Scientist: The target is a DUF4160 domain-containing protein from Cytophagales: MFSSFDGIRIYIYPRDHNPPHFHVYYAEYEALIDIRTLEIIAGNLPGKQAKRVQKWAILLQDELLNEFIRLQQP

The starting antibody Fv is: VH: EVQLVESGAEVVKPGASVKMSCKASGYTFTDYDMHWIKQTPGQGLEWIGAIIPEFDITSYTQKFKVKATLTSDKSSSTAYMQLSSLTSEDSAVYFCARSEVLRRGALDYWGQGTSVTVSS VL: DIVMTQSPASLTVSLGQRATISCRASKSINDGYNNYLHWYQQRPGQPPKLLIYLASNLESGVPARFNGSGSGTDFTLNIHPVEEEDAATYYCQHSLMGKLTFGSGTKLEIK

Co-folded model of the target and the binder:
């Protein structure tokens, strides 16, 4: 939904629970990543894919946060 | 040995554009982000923006969103910055600097700087 | 936008003594995991050089006489003992949320 690359899929859902996060899907793996810290807060990913997601996200944190906030609004 | 070598000094007229380069060597270019920083005499350092070469993702400070365009060429390990519609306020030294994701935005290696002088 | 305020703007320190440079952020740059504060040295005619990253981590090749401390909004760079080669301008910088802002700089002179 938000982005995809190298078999990694990034989703942001309409949800009201904190902290602000995005979902990462890779093969059978699923993880939630905190938008502010870029740390995995639930699930898991292989180390290589986790690093690629962090590299991808490091300049996009404001954009990810804005989309998360937007999707929590009615 | 990590090196960032920037292109040479530019003297240009108001209204022109300039494109400067930052050639990286001694490391895997796509493992790091490339940042650009403006330094004016007596005013210190301003972050312009950055590019992630692996994903071709850019981010800019609001002040520079129209002024600057960041690109990169992975095959030559070179980052570029173009400044458009130059005025005397764009006269400065411009640095490229790299960052690794684990350093969370610390700039561990810097180029030598490109001097831009805008004069009529 | 986060404003980074450095103090003092300049200081003069005797060789072998302690130099203390402060950096204050207008809001917290700690996210519960990291303090997004970095320190640079810039000698005249040279690019800045990274000294300390994430508030207190000494960059490889930087002498142990450089020490970073602080958390949240208030950060300090200490240089002890000060040596002749330390005459330079020092900058703090935050990188919270992938946006970078530098402090105004502190000029250190050795007498």
């Amino acid at each position: 939904m938000f982005s995809s690359f190298d078999g990694i899929r990034i989703y942001i859902y309409p949800r009201d629970h904190n902290p602000p996060h995005f979902h990462v899907y890779y093969a059978e793996y699923e993880a939630l990543i905190d938008i502010r810290t870029l740390e995995i807060i639930a699930g898991n990913l292989p180390g290589k894919q986790a690093k690629r997601v962090q590299k991808w996200a490091i300049l996009l944190q404001d954009e990810l946060l804005n989309e998360f906030i937007r999707l929590q609004q009615p | 040995e990590v090196q960032l070598v920037e292109s040479g000094a530019e003297v240009v007229k108001p209204g022109a554009s300039v494109k400067m380069s930052c050639k990286a060597s001694g490391y895997t270019f796509t493992d790091y982000d490339m940042h650009w920083i403006k330094q004016t005499p007596g005013q210190g350092l301003e972050w312009i923006g950055a590019i992630i070469p692996e994903f071709d993702i850019t981010s800019y400070t609001q002040k520079f969103k129209v002024k600057a365009t960041l690109t990169s060429d992975k095959s030559s390990s070179t980052a570029y910055m173009q400044l458009s519609s130059l005025t005397s306020e764009d006269s400065a030294v411009y640095f490229c600097a790299r960052s690794e994701v684990l350093r969370r935005g610390a700039l561990d290696y810097w180029g030598q700087g490109t001097s831009v002088t805008v004069s009529s | 936008d986060i404003v980074m305020t450095q103090s003092p703007a300049s200081l003069t320190v005797s060789l072998g003594q302690r130099a203390t440079i402060s950096c204050r952020a207008s809001k917290s740059i700690n996210d519960g995991y990291n303090n997004y504060l970095h320190w640079y040295q810039q000698r005249p005619g040279q690019p800045p050089k990274l000294l300390i990253y994430l508030a207190s981590n000494l960059e490889s090749g930087v002498p142990a006489r450089f020490n970073g401390s602080g958390s949240g909004t208030d950060f300090t760079l200490n240089i002890h003992p000060v040596e002749e080669e330390d005459a330079a301008t020092y900058y703090c910088q935050h990188s919270l949320m992938g946006k970078l802002t530098f402090g105004s700089g502190t000029k250190l002179e050795i007498k």

Where do they meet?

Colleague: On a largely helical stretch from target K51 to L65, plus F5 and the loop from R36 to E39. Heavy-chain D31 and E54 form salt bridges with target K55, and E54 also reaches target R52. Heavy-chain F55 lies against target F5, R52, K55 and W56, while heavy-chain A50, I52 and S59 gather around target L59. The light chain covers the loop and target Q61 and L65.

Numbering is sequential along each chain. All structures and binding effects here are computed, not measured.

Scientist: So if I introduce light-chain N34R, does binding go down?

Colleague: No, it is predicted to go up. This CDR-L1 asparagine has no stable partner, whereas arginine hydrogen-bonds to the backbone of target T37 and forms a salt bridge with target E39. Its length and positive charge probably suit that acidic spot on the loop. The variant becomes the incumbent, the design that further mutations build on.

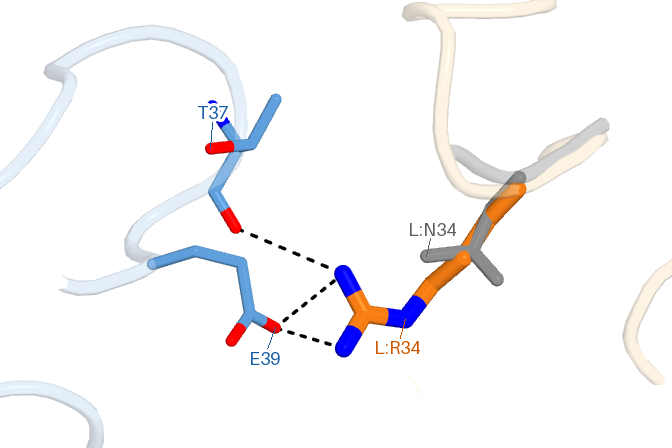
Light-chain N34R beside target T37 and E39, with the old side chain gray, the new one orange and target residues blue. Throughout, dashed lines are the polar contacts of just the one model drawn; the discussion ignores those that don't recur across predictions.

Scientist: Is binding diminished in the heavy-chain D31Q and E54Q variant?

Colleague: Yes, greatly, by prediction. Glutamine removes both charges that pair with target R52 and K55, and no reliable binding pose emerges. Those salt bridges may anchor the heavy chain, though this round cannot separate the two mutations.

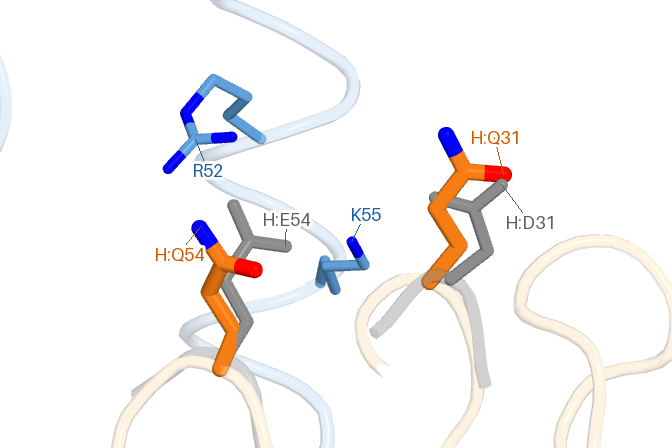
Heavy-chain D31Q and E54Q, overlaid on the earlier pose, near target R52 and K55.

Scientist: Would heavy-chain D33H with E54Q outcompete the incumbent?

Colleague: No, it is expected to lose badly. Heavy-chain D33 only grazes target I58 and L59, while heavy-chain E54 pairs with target R52 and K55. The variant cannot be placed with confidence. E54Q is again a suspect, but the bulkier histidine could also contribute.

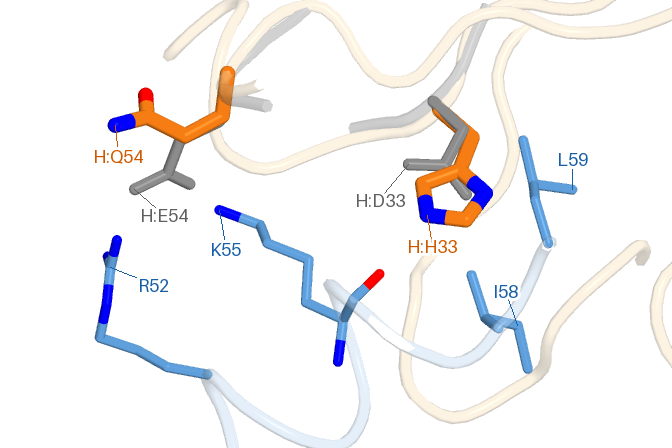
Heavy-chain D33H and E54Q, overlaid on the earlier pose, near target R52, K55, I58 and L59.

Scientist: Is heavy-chain I52L with E54Y predicted to strengthen or weaken binding?

Colleague: Neither; predicted binding stays about the same, so the incumbent stays. Leucine only brushes target L59, where isoleucine packs. Tyrosine trades the salt bridges for hydrogen bonds and packing with target D6 and R52, while heavy-chain T30 and F55 lose contact with target K55. The new contacts may offset the losses, so a charge at heavy-chain 54 seems replaceable.

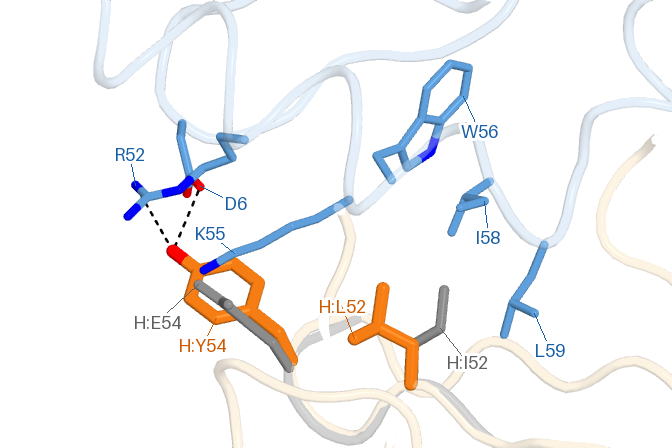
Heavy-chain I52L and E54Y among target D6, R52, K55, W56, I58 and L59.

Scientist: What's heavy-chain F55L with light-chain D31E likely to do to binding?

Colleague: Likely diminish it sharply. Of the phenylalanine's partners, leucine keeps only target W56, suggesting that the broad ring fills this surface better. Light-chain 31 shifts from target T37 to R36. Light-chain Y33 also loses its packing against that loop, and heavy-chain R104 its salt bridge to target E39. Either mutation could be responsible.

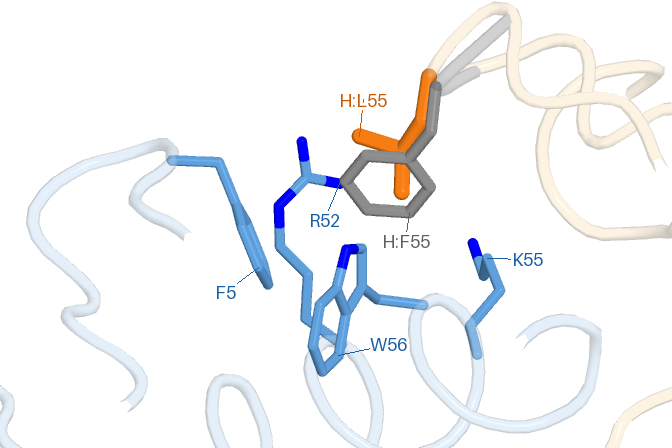
Heavy-chain F55L beside target F5, R52, K55 and W56.

Scientist: If I introduce light-chain M97L and G98R, does binding go down?

Colleague: Yes, predicted binding drops steeply. In the incumbent's CDR-L3, the methionine rests against target R36, Q61 and L65, and the glycine skims target I58, L59 and Q61. A branched leucine may fit poorly, or arginine may lack room, but there is no dependable pose to say which.

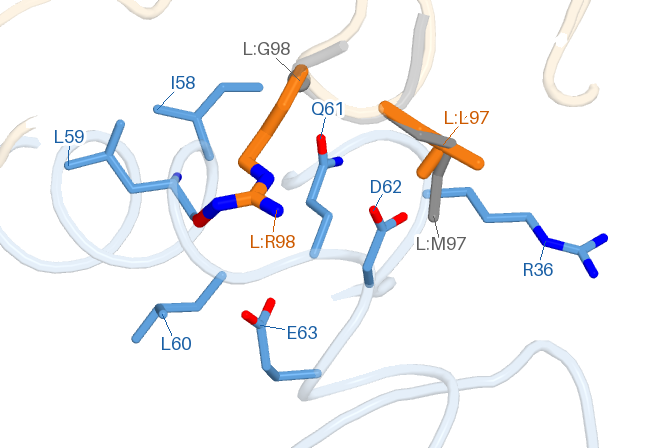
Light-chain M97L and G98R near target R36 and I58 through E63.

Scientist: Is binding diminished with heavy-chain I52T and light-chain K99R?

Colleague: No, it is predicted to be enhanced, and both mutations join the incumbent. The smaller threonine preserves the packing against target L59. Arginine forms a salt bridge with target D62, which lysine hardly reaches. That is the visible gain, but neither mutation can take the credit alone.

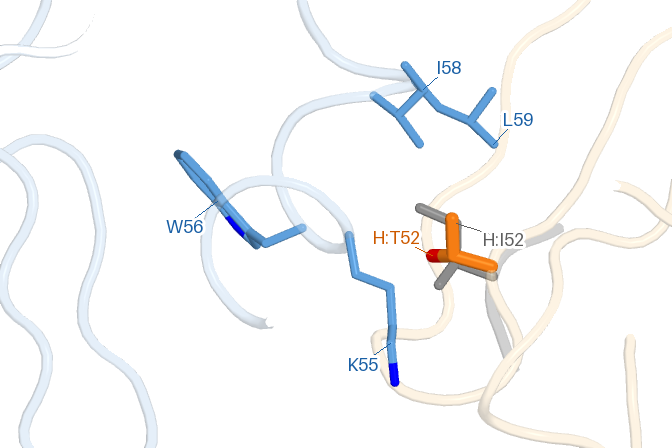
Heavy-chain I52T beside target K55, W56, I58 and L59.

Scientist: Would heavy-chain E54G with S59L outcompete this incumbent?

Colleague: No, it is predicted to lose heavily, with no trustworthy pose. Glycine gives up the salt bridges to target R52 and K55 and, unlike tyrosine, has no side chain to compensate. Leucine might also crowd target L59, against which the small serine sits.

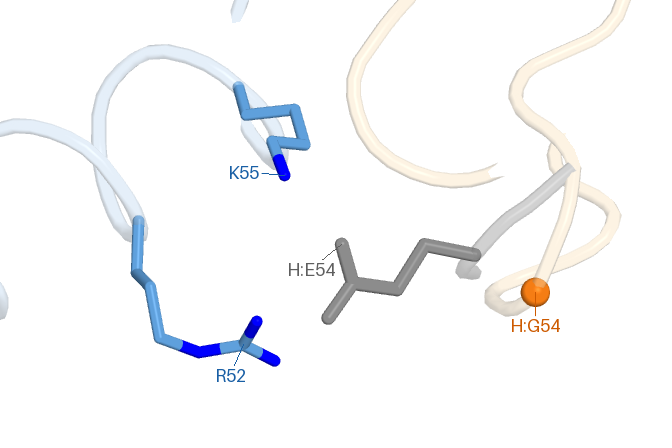
Heavy-chain E54G, overlaid on the earlier pose, near target R52 and K55.

Scientist: Should heavy-chain F55I with light-chain G98R strengthen or weaken binding?

Colleague: It is predicted to weaken it greatly, leaving the pose uncertain. Isoleucine removes the ring that spans target F5, R52, K55 and W56. Arginine replaces a glycine whose backbone hydrogen-bonds to target Q61 in the incumbent. Both positions again look sensitive to shape, though neither is changed alone.

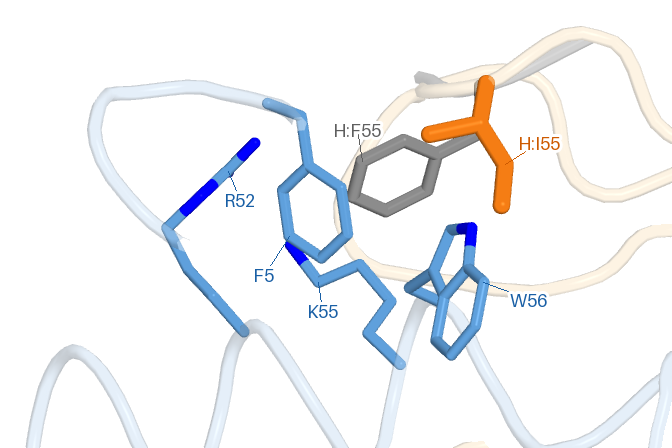
Heavy-chain F55I, overlaid on the earlier pose, near target F5, R52, K55 and W56.

Scientist: What are heavy-chain S59N and light-chain M97E likely to do?

Colleague: Likely diminish binding severely. The serine contacts target L59, and the methionine target R36, Q61 and L65. Putting an amide and a charge beside those leucines may cost hydration with little in return, but no convincing pose is available to support that.

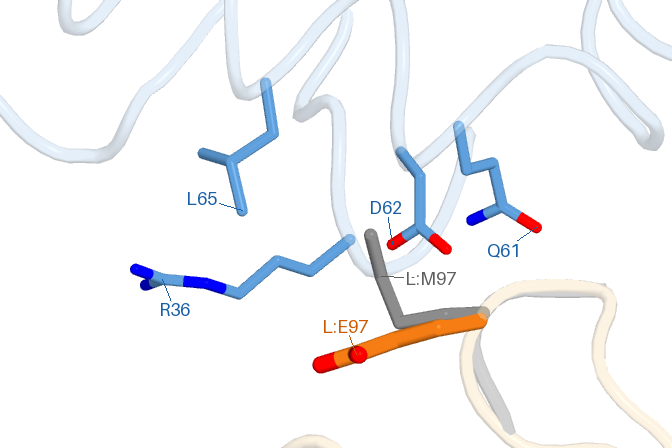
Light-chain M97E, overlaid on the earlier pose, near target R36, Q61, D62 and L65.

Scientist: So if I introduce heavy-chain D33I and L102D, does binding go down?

Colleague: No, computed binding goes up, and both enter the incumbent. In CDR-H1, isoleucine packs against target I58 and L59, which aspartate only grazes. In CDR-H3, a leucine with no consistent partner becomes an aspartate paired with target K51. Light-chain M97 also gains contact with target D62, while heavy-chain T30 loses its backbone hydrogen bond to target K55. Each mutation seems to match its surroundings, hydrophobic to hydrophobic and acid to base, though their shares are unknown.

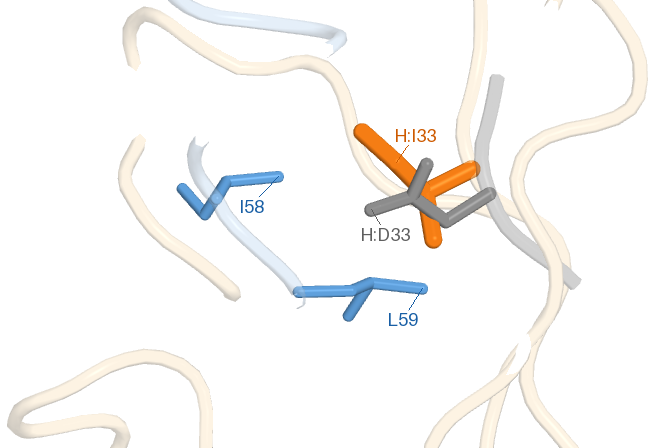
Heavy-chain D33I beside target I58 and L59.

Scientist: Is binding diminished in the light-chain R99K variant?

Colleague: No, it is predicted to be undiminished. In this background the restored lysine also forms the salt bridge with target D62, so either base appears to serve. With no gain, the incumbent keeps arginine.

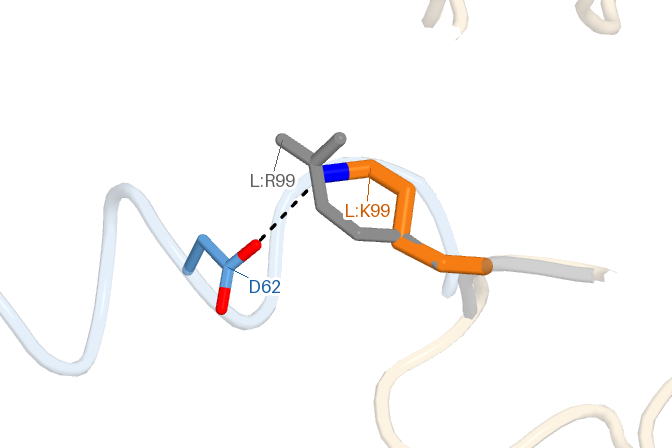
Light-chain R99K beside target D62.

Scientist: Would light-chain Y36R outcompete the incumbent?

Colleague: Plausibly not; they are modelled as evenly matched, so tyrosine stays. It only brushes target R36 and T37, whereas arginine hydrogen-bonds to both backbones and to target Q61. However, light-chain R34 loses its own bond to target T37, so the arginines may be competing for the same loop.

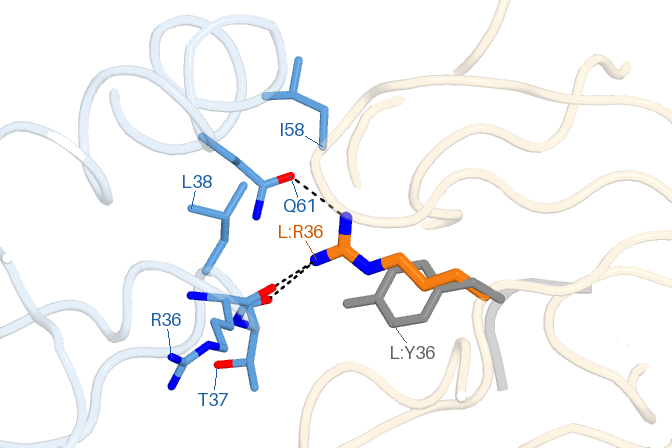
Light-chain Y36R among target R36, T37, L38, I58 and Q61.

Scientist: Is heavy-chain A50F with light-chain Y33F predicted to strengthen or weaken binding?

Colleague: Predicted to weaken it greatly. Heavy-chain 50 still touches target L59, and light-chain 33 still touches target T37 and E39. But heavy-chain I33 loses target I58, heavy-chain S59 loses target L59, and light-chain M97 loses target D62, although heavy-chain I57 gains target L59. A ring in place of alanine may push its neighbours aside, but the missing tyrosine hydroxyl could matter too.

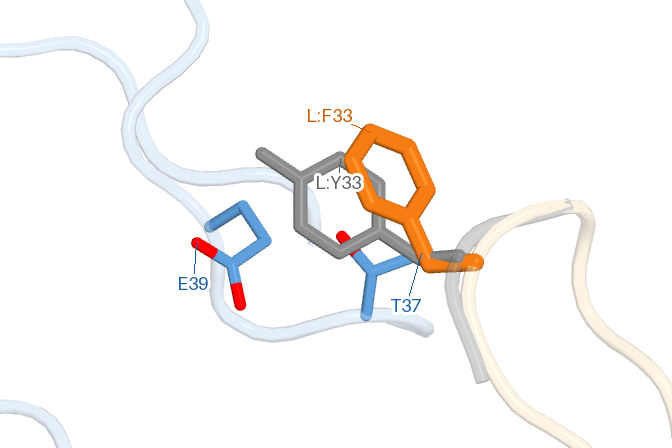
Light-chain Y33F beside target T37 and E39.

Scientist: What's light-chain Y36E likely to do to binding?

Colleague: Likely nothing much, and the incumbent stands. Tyrosine skims target R36 and T37, and glutamate skims only the former. Heavy-chain R104 loses its salt bridge to target E39 at no evident cost, perhaps because light-chain R34 also pairs there.

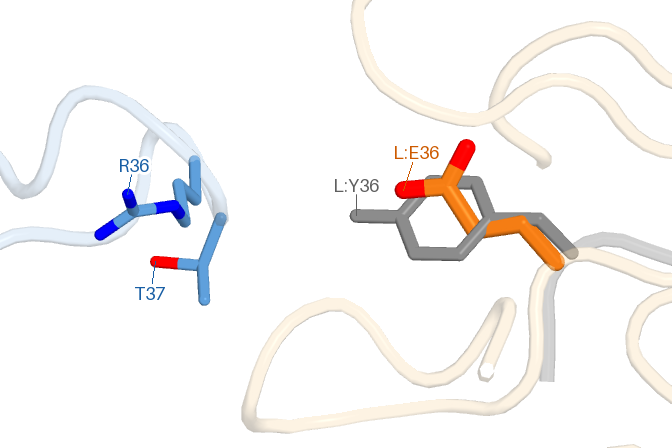
Light-chain Y36E beside target R36 and T37.

Scientist: And if I introduce light-chain R99A, does binding go down?

Colleague: No, predicted binding holds steady, and the incumbent is unchanged. Alanine loses the salt bridge to target D62, and light-chain M97 loses its contact there too. The bridge therefore looks dispensable here, which cautions against crediting it for the earlier paired gain.

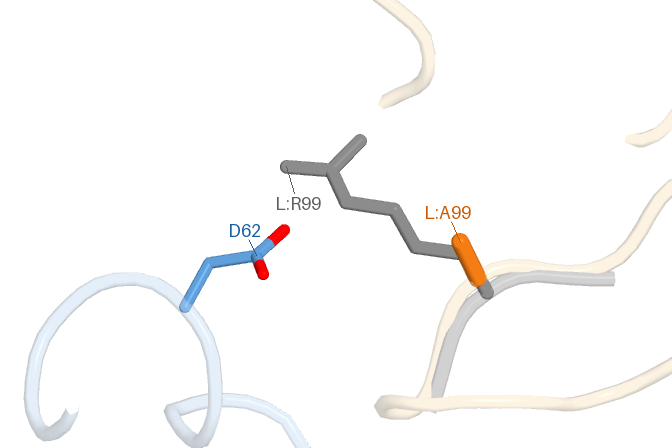
Light-chain R99A beside target D62.

Scientist: Which design comes out best overall?

Colleague: The one with heavy-chain D33I, I52T and L102D and light-chain N34R and K99R. It has a confidently modelled interface and is predicted to bind far better than the start: VH: EVQLVESGAEVVKPGASVKMSCKASGYTFTDYIMHWIKQTPGQGLEWIGAITPEFDITSYTQKFKVKATLTSDKSSSTAYMQLSSLTSEDSAVYFCARSEVDRRGALDYWGQGTSVTVSS VL: DIVMTQSPASLTVSLGQRATISCRASKSINDGYRNYLHWYQQRPGQPPKLLIYLASNLESGVPARFNGSGSGTDFTLNIHPVEEEDAATYYCQHSLMGRLTFGSGTKLEIK

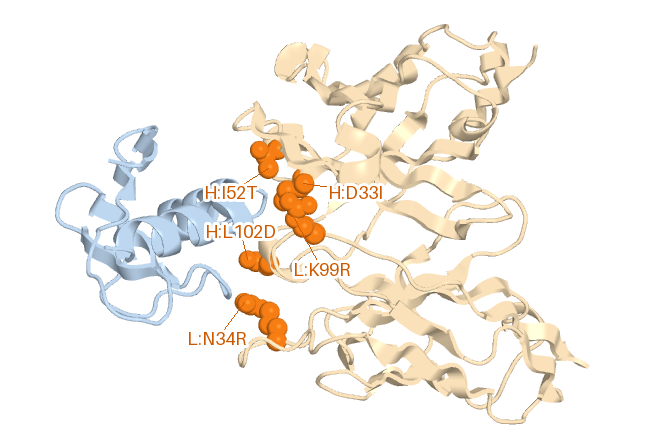
The whole final complex, with the target pale blue, the binder pale orange and side chains that differ from the start as orange spheres.

Scientist: So what does this target want from a binder?

Colleague: The predictions favor a snug hydrophobic centre with complementary charges around it. Target I58 and L59 suit heavy-chain I33 and V101, with compact residues at heavy-chain 50, 52 and 59. The surface around target F5 and W56 suits an aromatic ring at heavy-chain 55. Acids at heavy-chain 31, 54 and 102 match the basic patch of target K51, R52 and K55. The loop at target T37 and E39 favors arginine at light-chain 34, the only gain traced to a single mutation. Near target Q61, the favored pair is light-chain M97 and G98, while light-chain 36 and 99 tolerate varied side chains.

The predictions discourage removing the acid at heavy-chain 54 without replacement contacts, swapping the ring at heavy-chain 55 for an aliphatic side chain, enlarging heavy-chain 50 or 59 or light-chain 98, and replacing light-chain M97 with leucine or glutamate. Each of those warnings is inferred from paired mutations.